# Side-chain changes in a minibinder against polyketide cyclase

The target is a polyketide cyclase from Mycobacteriaceae.

Target sequence: MPQVTISKDVPANPHTLWGVLSNFADVGWIPVAGQVDVHGEGVGMRRAIHGNGATPVVETLTSIDHTRMQLGYSISDNPLPVSRFEALVTVGGSDTGGSTLTWLVDYDPSGSTEADAAAARDAIEAVYEMMAGWLADAASAKGSP

Starting binder: NNMTKPEREDNAFAVFMALLKLLMRLRKEKKITDETFKEGMDIIMELVEEFVENGLTPEEAEKKLRERV

Backbone model:
């Protein structure tokens, strides 16, 4: 089972950053997202994120723990080259007063070759590096001193 | 570009992914360095904005990405 860990330090207050992440219905931190349709609430809720042509990206909240600042989600109709995608994101504090964002991603590549596996891992790493920046920007806008 | 702005907004992520796929291919083929790849990611966001706001076509965006990296 392929798995990748992506960890980024971000210059944002951990509780502010968690507030952005844990509001699962709000995808305003994703600048390339279109309209969002939200179904349900709490664990099992889905966000259908438009912007990917005719097929929205559907994300399902699979777990949330406010004490650990951790949430899990899965993605259907994923634009990345994967056939299964599950992620667990954790916000931690850092010694410098900012935050650490850590994603543990559990996925299957869309194809069966070693090149397909490398492509899936590389795509995940590239997108998630950008997502860390987007989240940091959103947390800074909300958490202004 | 025949799309309205709302239609372009509904396709912004698709354009983003197409440009990222191109940039990743250029790096894999060793046509750009890792440093240029990181610069290219910033260029992608500029091009997606130009697609949404100014009606740049996806084809024009890919051409501009190739020219700028």
């Amino acid at each position: 089972m392929p798995q990748v860990t992506i960890s980024k330090d971000v210059p944002a207050n951990p509780h502010t950053l968690w507030g952005v992440l844990s509001n699962f219905a709000d995808v305003g931190w994703i600048p390339v997202a279109g309209q969002v349709d939200v179904h349900g609430e709490g664990v099992g809720m889905r966000r259908a994120i438009h912007g990917n042509g005719a097929t929205p990206v559907v994300e399902t909240l699979t777990s949330i723990d406010h004490t650990r600042m951790q949430l899990g989600y899965s993605i259907s109709d994923n634009p990345l080259p994967v056939s299964r995608f599950e992620a667990l994101v954790t916000v931690g504090g850092s010694d410098t007063g900012g935050s650490t964002l850590t994603w543990l991603v559990d996925y299957d590549p869309s194809g069966s070759t070693e090149a397909d596996a490398a492509a899936a891992r590389d795509a995940i790493e590239a997108v998630y590096e950008m997502m860390a920046g987007w989240l940091a920007d959103a947390a800074s806008a909300k958490g202004s001193p | 570009n025949n799309m309205t702005k709302p239609e372009r907004e509904d396709n912004a992520f698709a354009v983003f992914m197409a440009l990222l796929k191109l940039l990743m291919r250029l790096r894999k083929e060793k046509k750009i360095t890792d440093e240029t790849f990181k610069e290219g990611m910033d260029i992608i966001m500029e091009l997606v904005e130009e697609f949404v706001e100014n009606g740049l076509t996806p084809e024009e965006a890919e051409k501009k990405l190739r020219e700028r990296v």

All structures and binding effects described here come from computation, not measurement.

## Glu9Leu

Problem: Is the Glu9Leu variant likely to gain or lose affinity relative to the starting binder?

Solution: Likely neither; predicted affinity holds. In the binder's first helix, glutamate only grazes target Gly34 and Gly51, and leucine brushes these and Ala33 just as lightly. The starting binder remains the current lead.

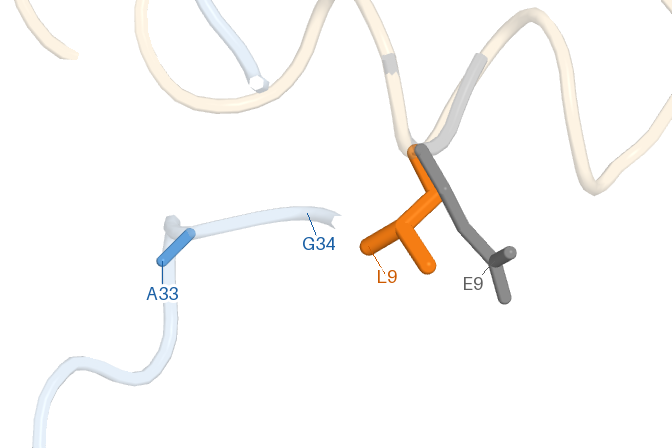
Glu9Leu beside target Ala33 and Gly34, with the old side chain gray, the new one orange and target residues blue. These views use one predicted model apiece and draw its polar contacts as dashes; the description keeps to bonds found in a majority of the models.

## Met41Ile

Problem: Does Met41Ile hurt binding?

Solution: Yes, predicted binding suffers. This second-helix methionine rests against target Ala126 and Met130, whereas isoleucine reaches only Met130. Binder Phe13 also loses its backbone hydrogen bond to target Val32. The shorter, branched side chain probably spans this patch less well, and the change is set aside.

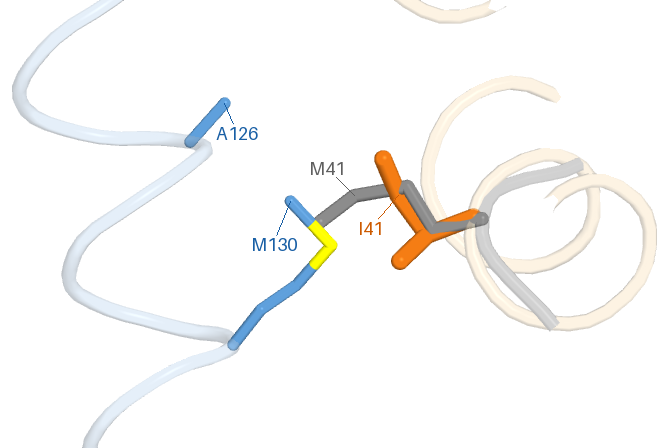
Met41Ile with target Ala126 and Met130.

## Phe13Leu

Problem: Does Phe13Leu disrupt association with the target?

Solution: No, it is predicted to promote association. In the first helix, leucine keeps phenylalanine's backbone hydrogen bonds to target Val32 and Gly51 and its packing against both and Asn52, but gives up Val57 and Pro79. The contacts alone do not explain the gain, though a smaller nonpolar group may sit more easily among these loops. This variant becomes the current lead.

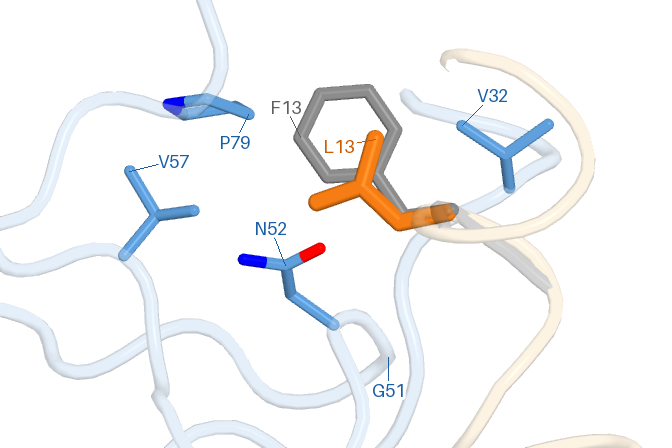
Phe13Leu among target Val32, Gly51, Asn52, Val57 and Pro79.

## Asp34Lys

Problem: Would dropping Asp34Lys from the panel mean missing a better binder?

Solution: Yes, it is predicted to bind better. Aspartate, in the second helix, has no lasting target contact, while lysine forms salt bridges with target Asp122 and Glu125. A positive charge facing this acidic stretch of helix plausibly explains the gain.

Elsewhere, binder Met24 gains contact with target Pro81 and Ala119, and binder Lys28 with target Ala115. Binder Asp10, Ala12 and Leu13 lose backbone hydrogen bonds to the target loop containing Gly51 and Gly53. The change joins Phe13Leu in the current lead.

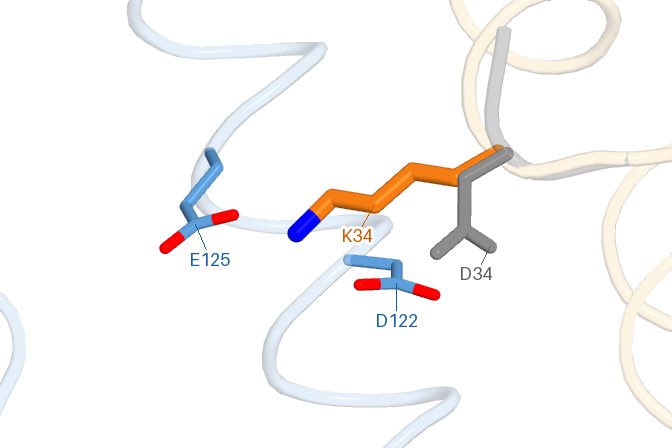
Asp34Lys with target Asp122 and Glu125, the old binder overlaid on the new pose.

## Lys28Val

Problem: Decide whether Lys28Val affects binding.

Solution: It does not appear to in the prediction. Valine keeps this first-helix position against target Ala115 but cannot form lysine's salt bridge with target Asp116. That bridge may be worth little, or new packing between binder Lys34 and target Asp122 may compensate. The current lead stands.

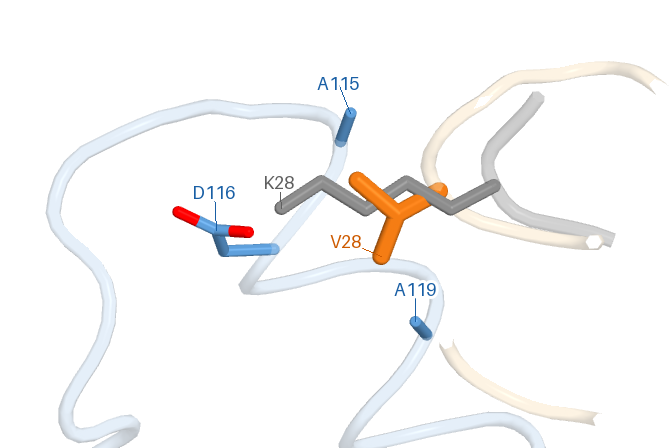
Lys28Val near target Ala115, Asp116 and Ala119.

## Lys28Ile

Problem: Assess whether the Lys28Ile variant is likely to gain or lose affinity.

Solution: Affinity is expected to stay about level. Isoleucine also forfeits the bridge to target Asp116, while touching both Ala115 and Ala119. Binder Lys34 settles against target Asp122, and binder Phe37 leaves target Ala126. Position 28 seems to accept charged and nonpolar residues alike, and lysine stays.

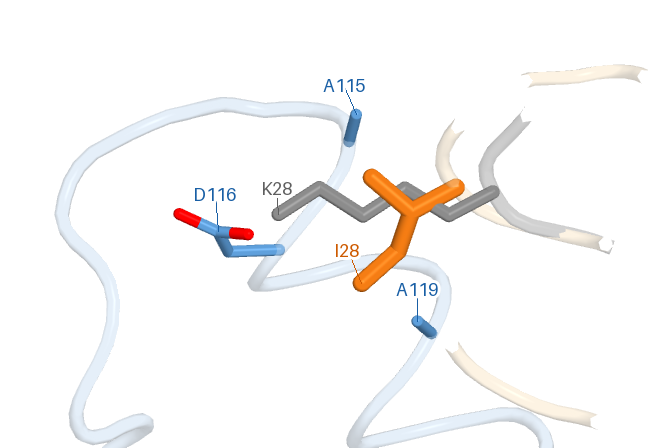
Lys28Ile near target Ala115, Asp116 and Ala119.

## Met24Arg

Problem: Is Met24Arg harmful to binding?

Solution: Yes, modelled binding weakens. From the first helix, methionine lies against target Pro81, Ala119 and Ala123, and arginine loses Ala119. Binder Arg27 and Lys34 lose their respective bridges to target Asp122 and Glu125, and binder Lys28 parts from target Ala115. A long, charged group probably suits this nonpolar patch poorly and unsettles its neighbours. The change is not kept.

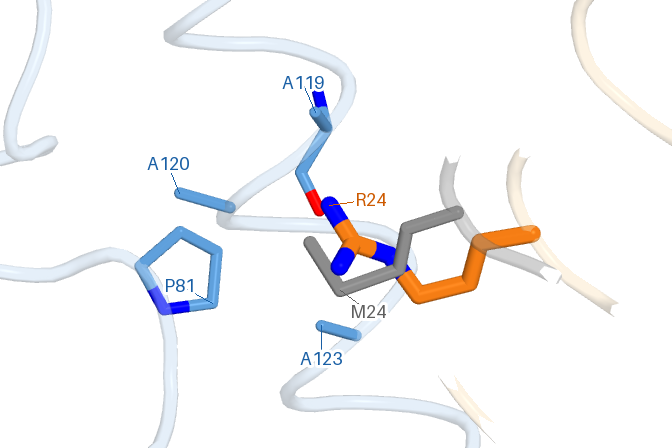
Met24Arg with target Pro81, Ala119, Ala120 and Ala123.

## Asp42Ile

Problem: Does Asp42Ile disrupt association?

Solution: No, computed association is essentially unaffected. Either residue at this second-helix position merely skims target Met130, so the added nonpolar surface apparently has little to cover. The current lead is unchanged.

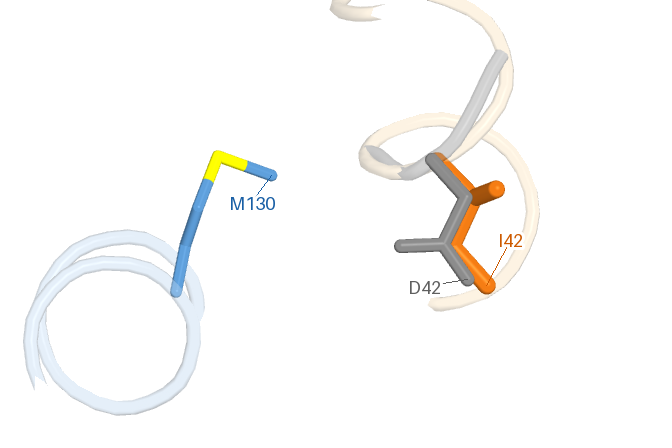
Asp42Ile beside target Met130.

## Met41Trp

Problem: If Met41Trp is left out, is a better binder missed?

Solution: No, leave it out; predicted binding declines sharply. In the current lead, methionine contacts target Ala126, Val127 and Met130, and tryptophan misses Val127. Binder Met24 shifts from target Pro81 and Ala119 to Asp122, which loses its bridge with binder Arg27.

Binder Leu13 regains a backbone hydrogen bond to target Gly51 and binder Met45 meets target Pro31, but these do not make up the loss. Together with the isoleucine variant, this suggests that position 41 needs a slender, flexible chain.

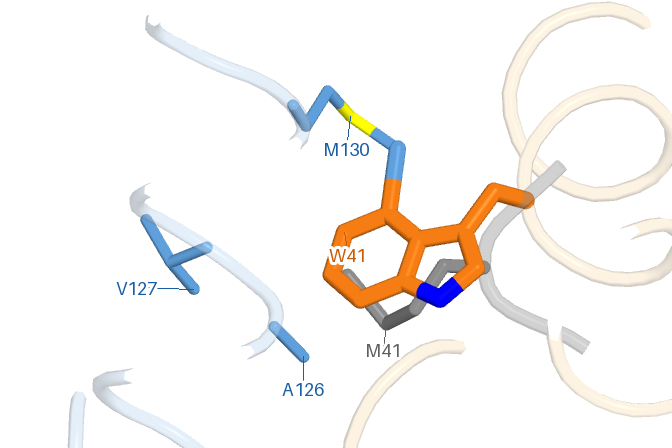
Met41Trp with target Ala126, Val127 and Met130.

## Glu9Tyr

Problem: Say whether Glu9Tyr affects how well the binder holds the target.

Solution: Apparently not; predicted binding is similar. Glutamate brushes target Ala33 and Gly34, while tyrosine makes a hydrogen bond to the Ala33 backbone. Binder Leu13 also recovers its backbone bond to target Gly51. Such bonds may do little more than replace bonds to water. The current lead keeps glutamate.

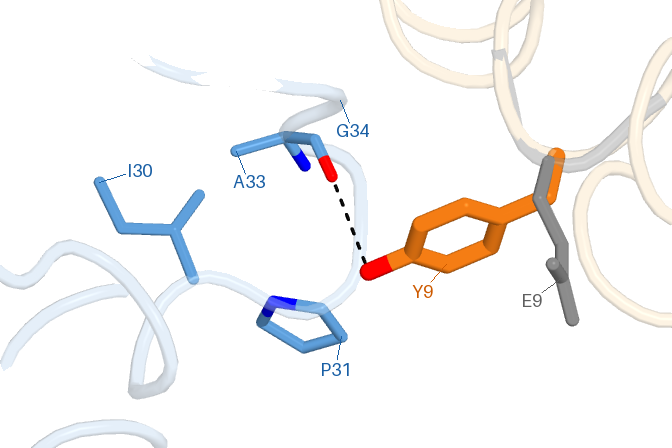
Glu9Tyr near target Ile30, Pro31, Ala33 and Gly34.

## Leu13Lys and Lys28Arg

Problem: Is the variant with Leu13Lys and Lys28Arg likely to gain or lose affinity?

Solution: It is predicted to lose a great deal. Binder Lys13 keeps its backbone bond and packing with target Val32 but loses leucine's contacts with Gly51 and Asn52. Binder Ala12, Ala14 and Met24 also lose packing, although Lys34 gains some. Binder Arg28, like lysine, touches target Ala115 and bridges to Asp116.

Charge at the nonpolar position 13 is the likelier cause, but neither change is tested alone. Neither is carried forward.

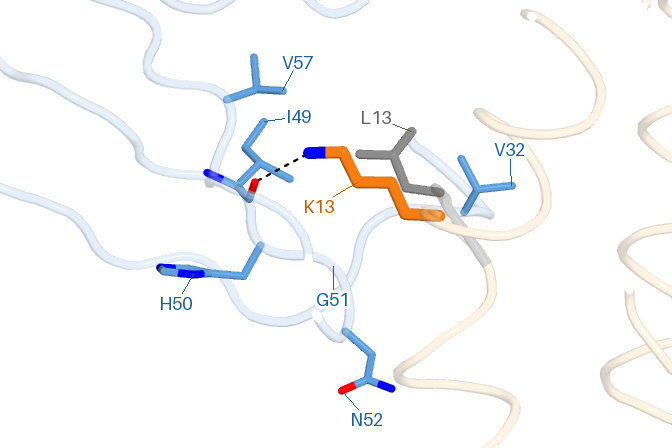
Leu13Lys among target Val32, Ile49, His50, Gly51, Asn52 and Val57.

## Leu13Phe

Problem: Does Leu13Phe hurt binding?

Solution: Yes, restoring phenylalanine lowers predicted affinity. The ring keeps target Val32 and Gly51, loses Asn52, and adds Ile49, His50 and Val57. Binder Leu20 gains target Val127, but binder Ala14 and Met24 leave target Asn52 and Ala119, respectively. The ring's bulk may disturb the surrounding fit despite its wider reach. Leucine, now favored in both directions, stays.

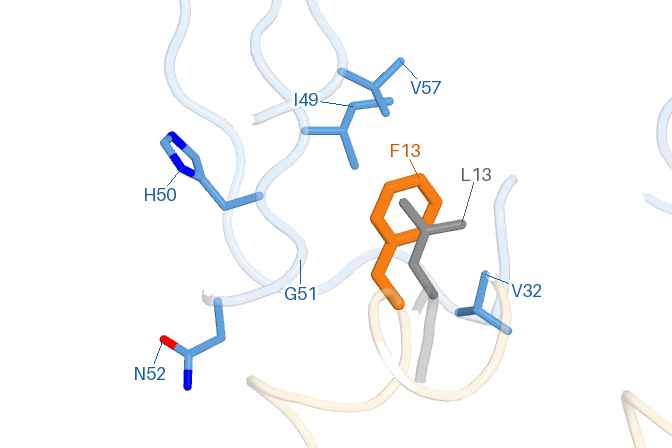
Leu13Phe among target Val32, Ile49, His50, Gly51, Asn52 and Val57.

## Met24Ile and Phe37Leu

Problem: Do Met24Ile and Phe37Leu together disrupt association?

Solution: No, modelled association improves. Binder Ile24 keeps target Pro81 and Ala123 but releases Ala119. In the second helix, binder Leu37 keeps target Asp122 and Ala126 but releases Ala123. Binder Leu13 trades target Asn52 for Ile49, binder Leu20 meets target Val127, and binder Lys21 meets target Pro79. Binder Ala14 loses its backbone bond to target Gly51.

More compact side chains may let the helices settle better, though neither change can be credited separately. Both enter the current lead.

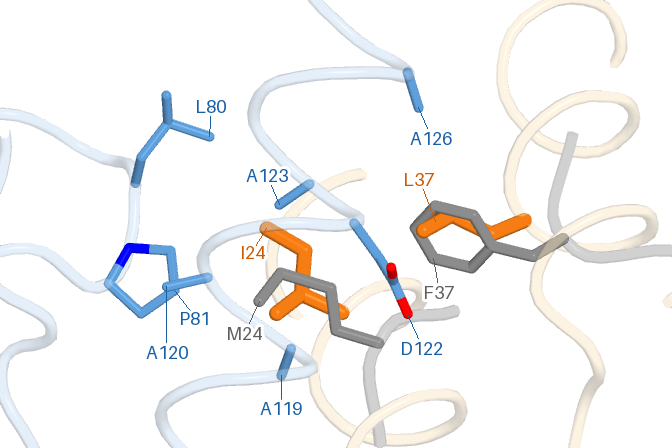
Met24Ile and Phe37Leu with target Leu80, Pro81, Ala119, Ala120, Asp122, Ala123 and Ala126.

## Phe16Leu and Lys38Ile

Problem: Would skipping the variant with Phe16Leu and Lys38Ile mean missing a better binder?

Solution: No, it is expected to bind about the same. In the first helix, binder Leu16 keeps target Val32 and Trp134 but loses Met130. In the second, binder Ile38 exchanges a salt bridge with target Glu129 for packing against Ala126.

Binder Leu13, Ala14 and Met17 gain contacts around target Gly51 and Asn52, while binder Leu13 and Lys21 leave target Ile49 and Pro79, respectively. Gains and losses may cancel, and the current lead stands.

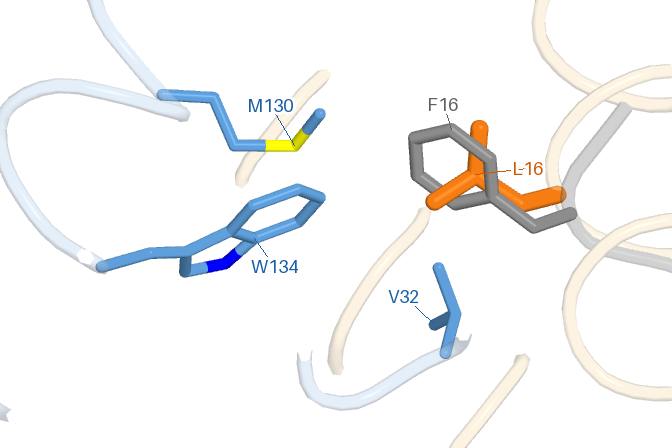
Phe16Leu with target Val32, Met130 and Trp134.

## Lys21Ile

Problem: Decide whether Lys21Ile affects binding.

Solution: It seems to: predicted binding weakens. Lysine extends from the first helix to target Pro79, whereas isoleucine finds no stable contact. Lysine's long hydrocarbon stem probably supplies the necessary reach, and it is retained.

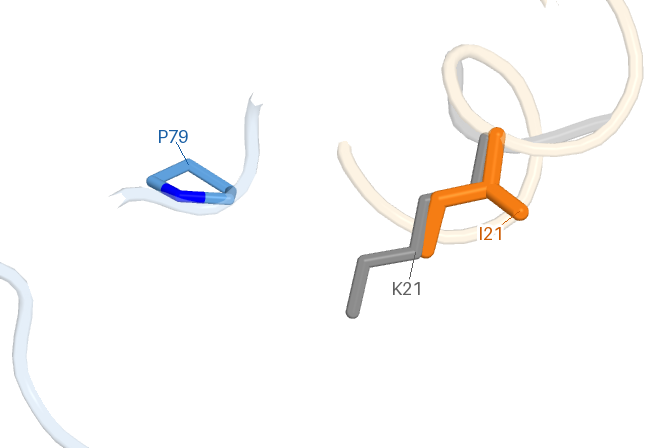
Lys21Ile beside target Pro79.

## Asp10Ile and Phe16Leu

Problem: Do Asp10Ile and Phe16Leu hurt binding?

Solution: Yes, computed binding is weaker. In the first helix, binder Asp10 only grazes target Asn52, and isoleucine adds just a faint touch on Gly51. Binder Leu16 again keeps target Val32 and Trp134 while losing Met130. That loss is a plausible cause, but Phe16Leu is never tested alone and is tolerated alongside Lys38Ile. Neither change is adopted.

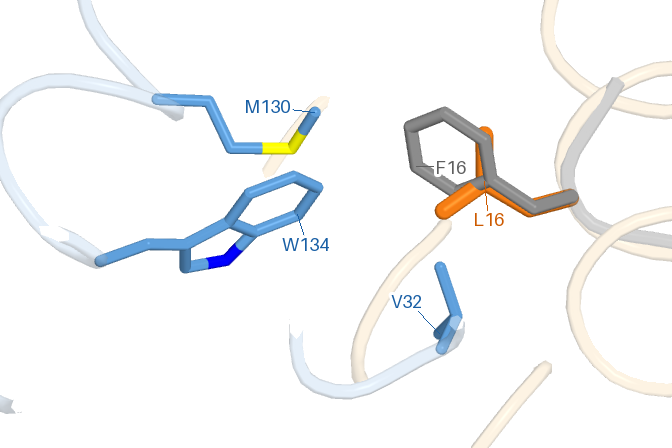
Phe16Leu beside target Val32, Met130 and Trp134.

## What the target favors

The best design carries Phe13Leu, Met24Ile, Asp34Lys and Phe37Leu. It is predicted to bind far better than the starting binder, with a confidently modelled interface.

Final binder: NNMTKPEREDNALAVFMALLKLLIRLRKEKKITKETLKEGMDIIMELVEEFVENGLTPEEAEKKLRERV

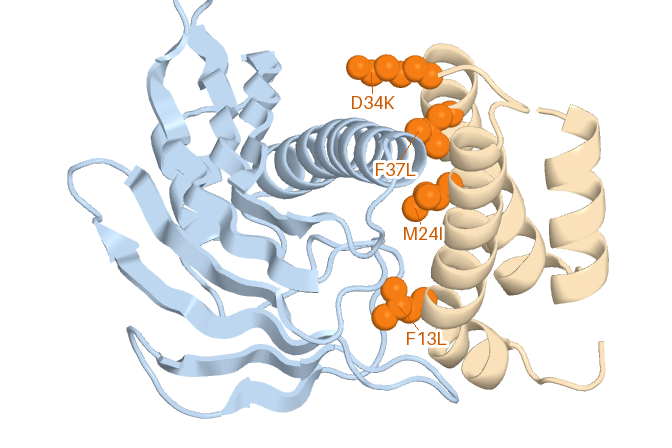
The final complex, with the target pale blue, the binder pale orange and side chains that differ from the start as orange spheres.

The predictions favor a nonpolar binder face with carefully sized side chains: leucine at 13 against target Val32, Ile49 and Gly51, isoleucine at 24 paired with leucine at 37, and methionine at 41 across target Ala126, Val127 and Met130. Binder Phe16 and Met45 cover target Val32, Met130 and Trp134, and the long binder Lys21 reaches target Pro79.

They also favor positive charge facing the target's acidic helix, most clearly binder Lys34 opposite target Asp122 and Glu125. Binder Arg27, Lys28 and Lys38 add salt bridges, although position 28, like 9 and 42, tolerates the single changes tried.

The predictions argue against phenylalanine at binder position 13, isoleucine at 21, branching or bulk at 41, and positive charge at 24 and probably at 13.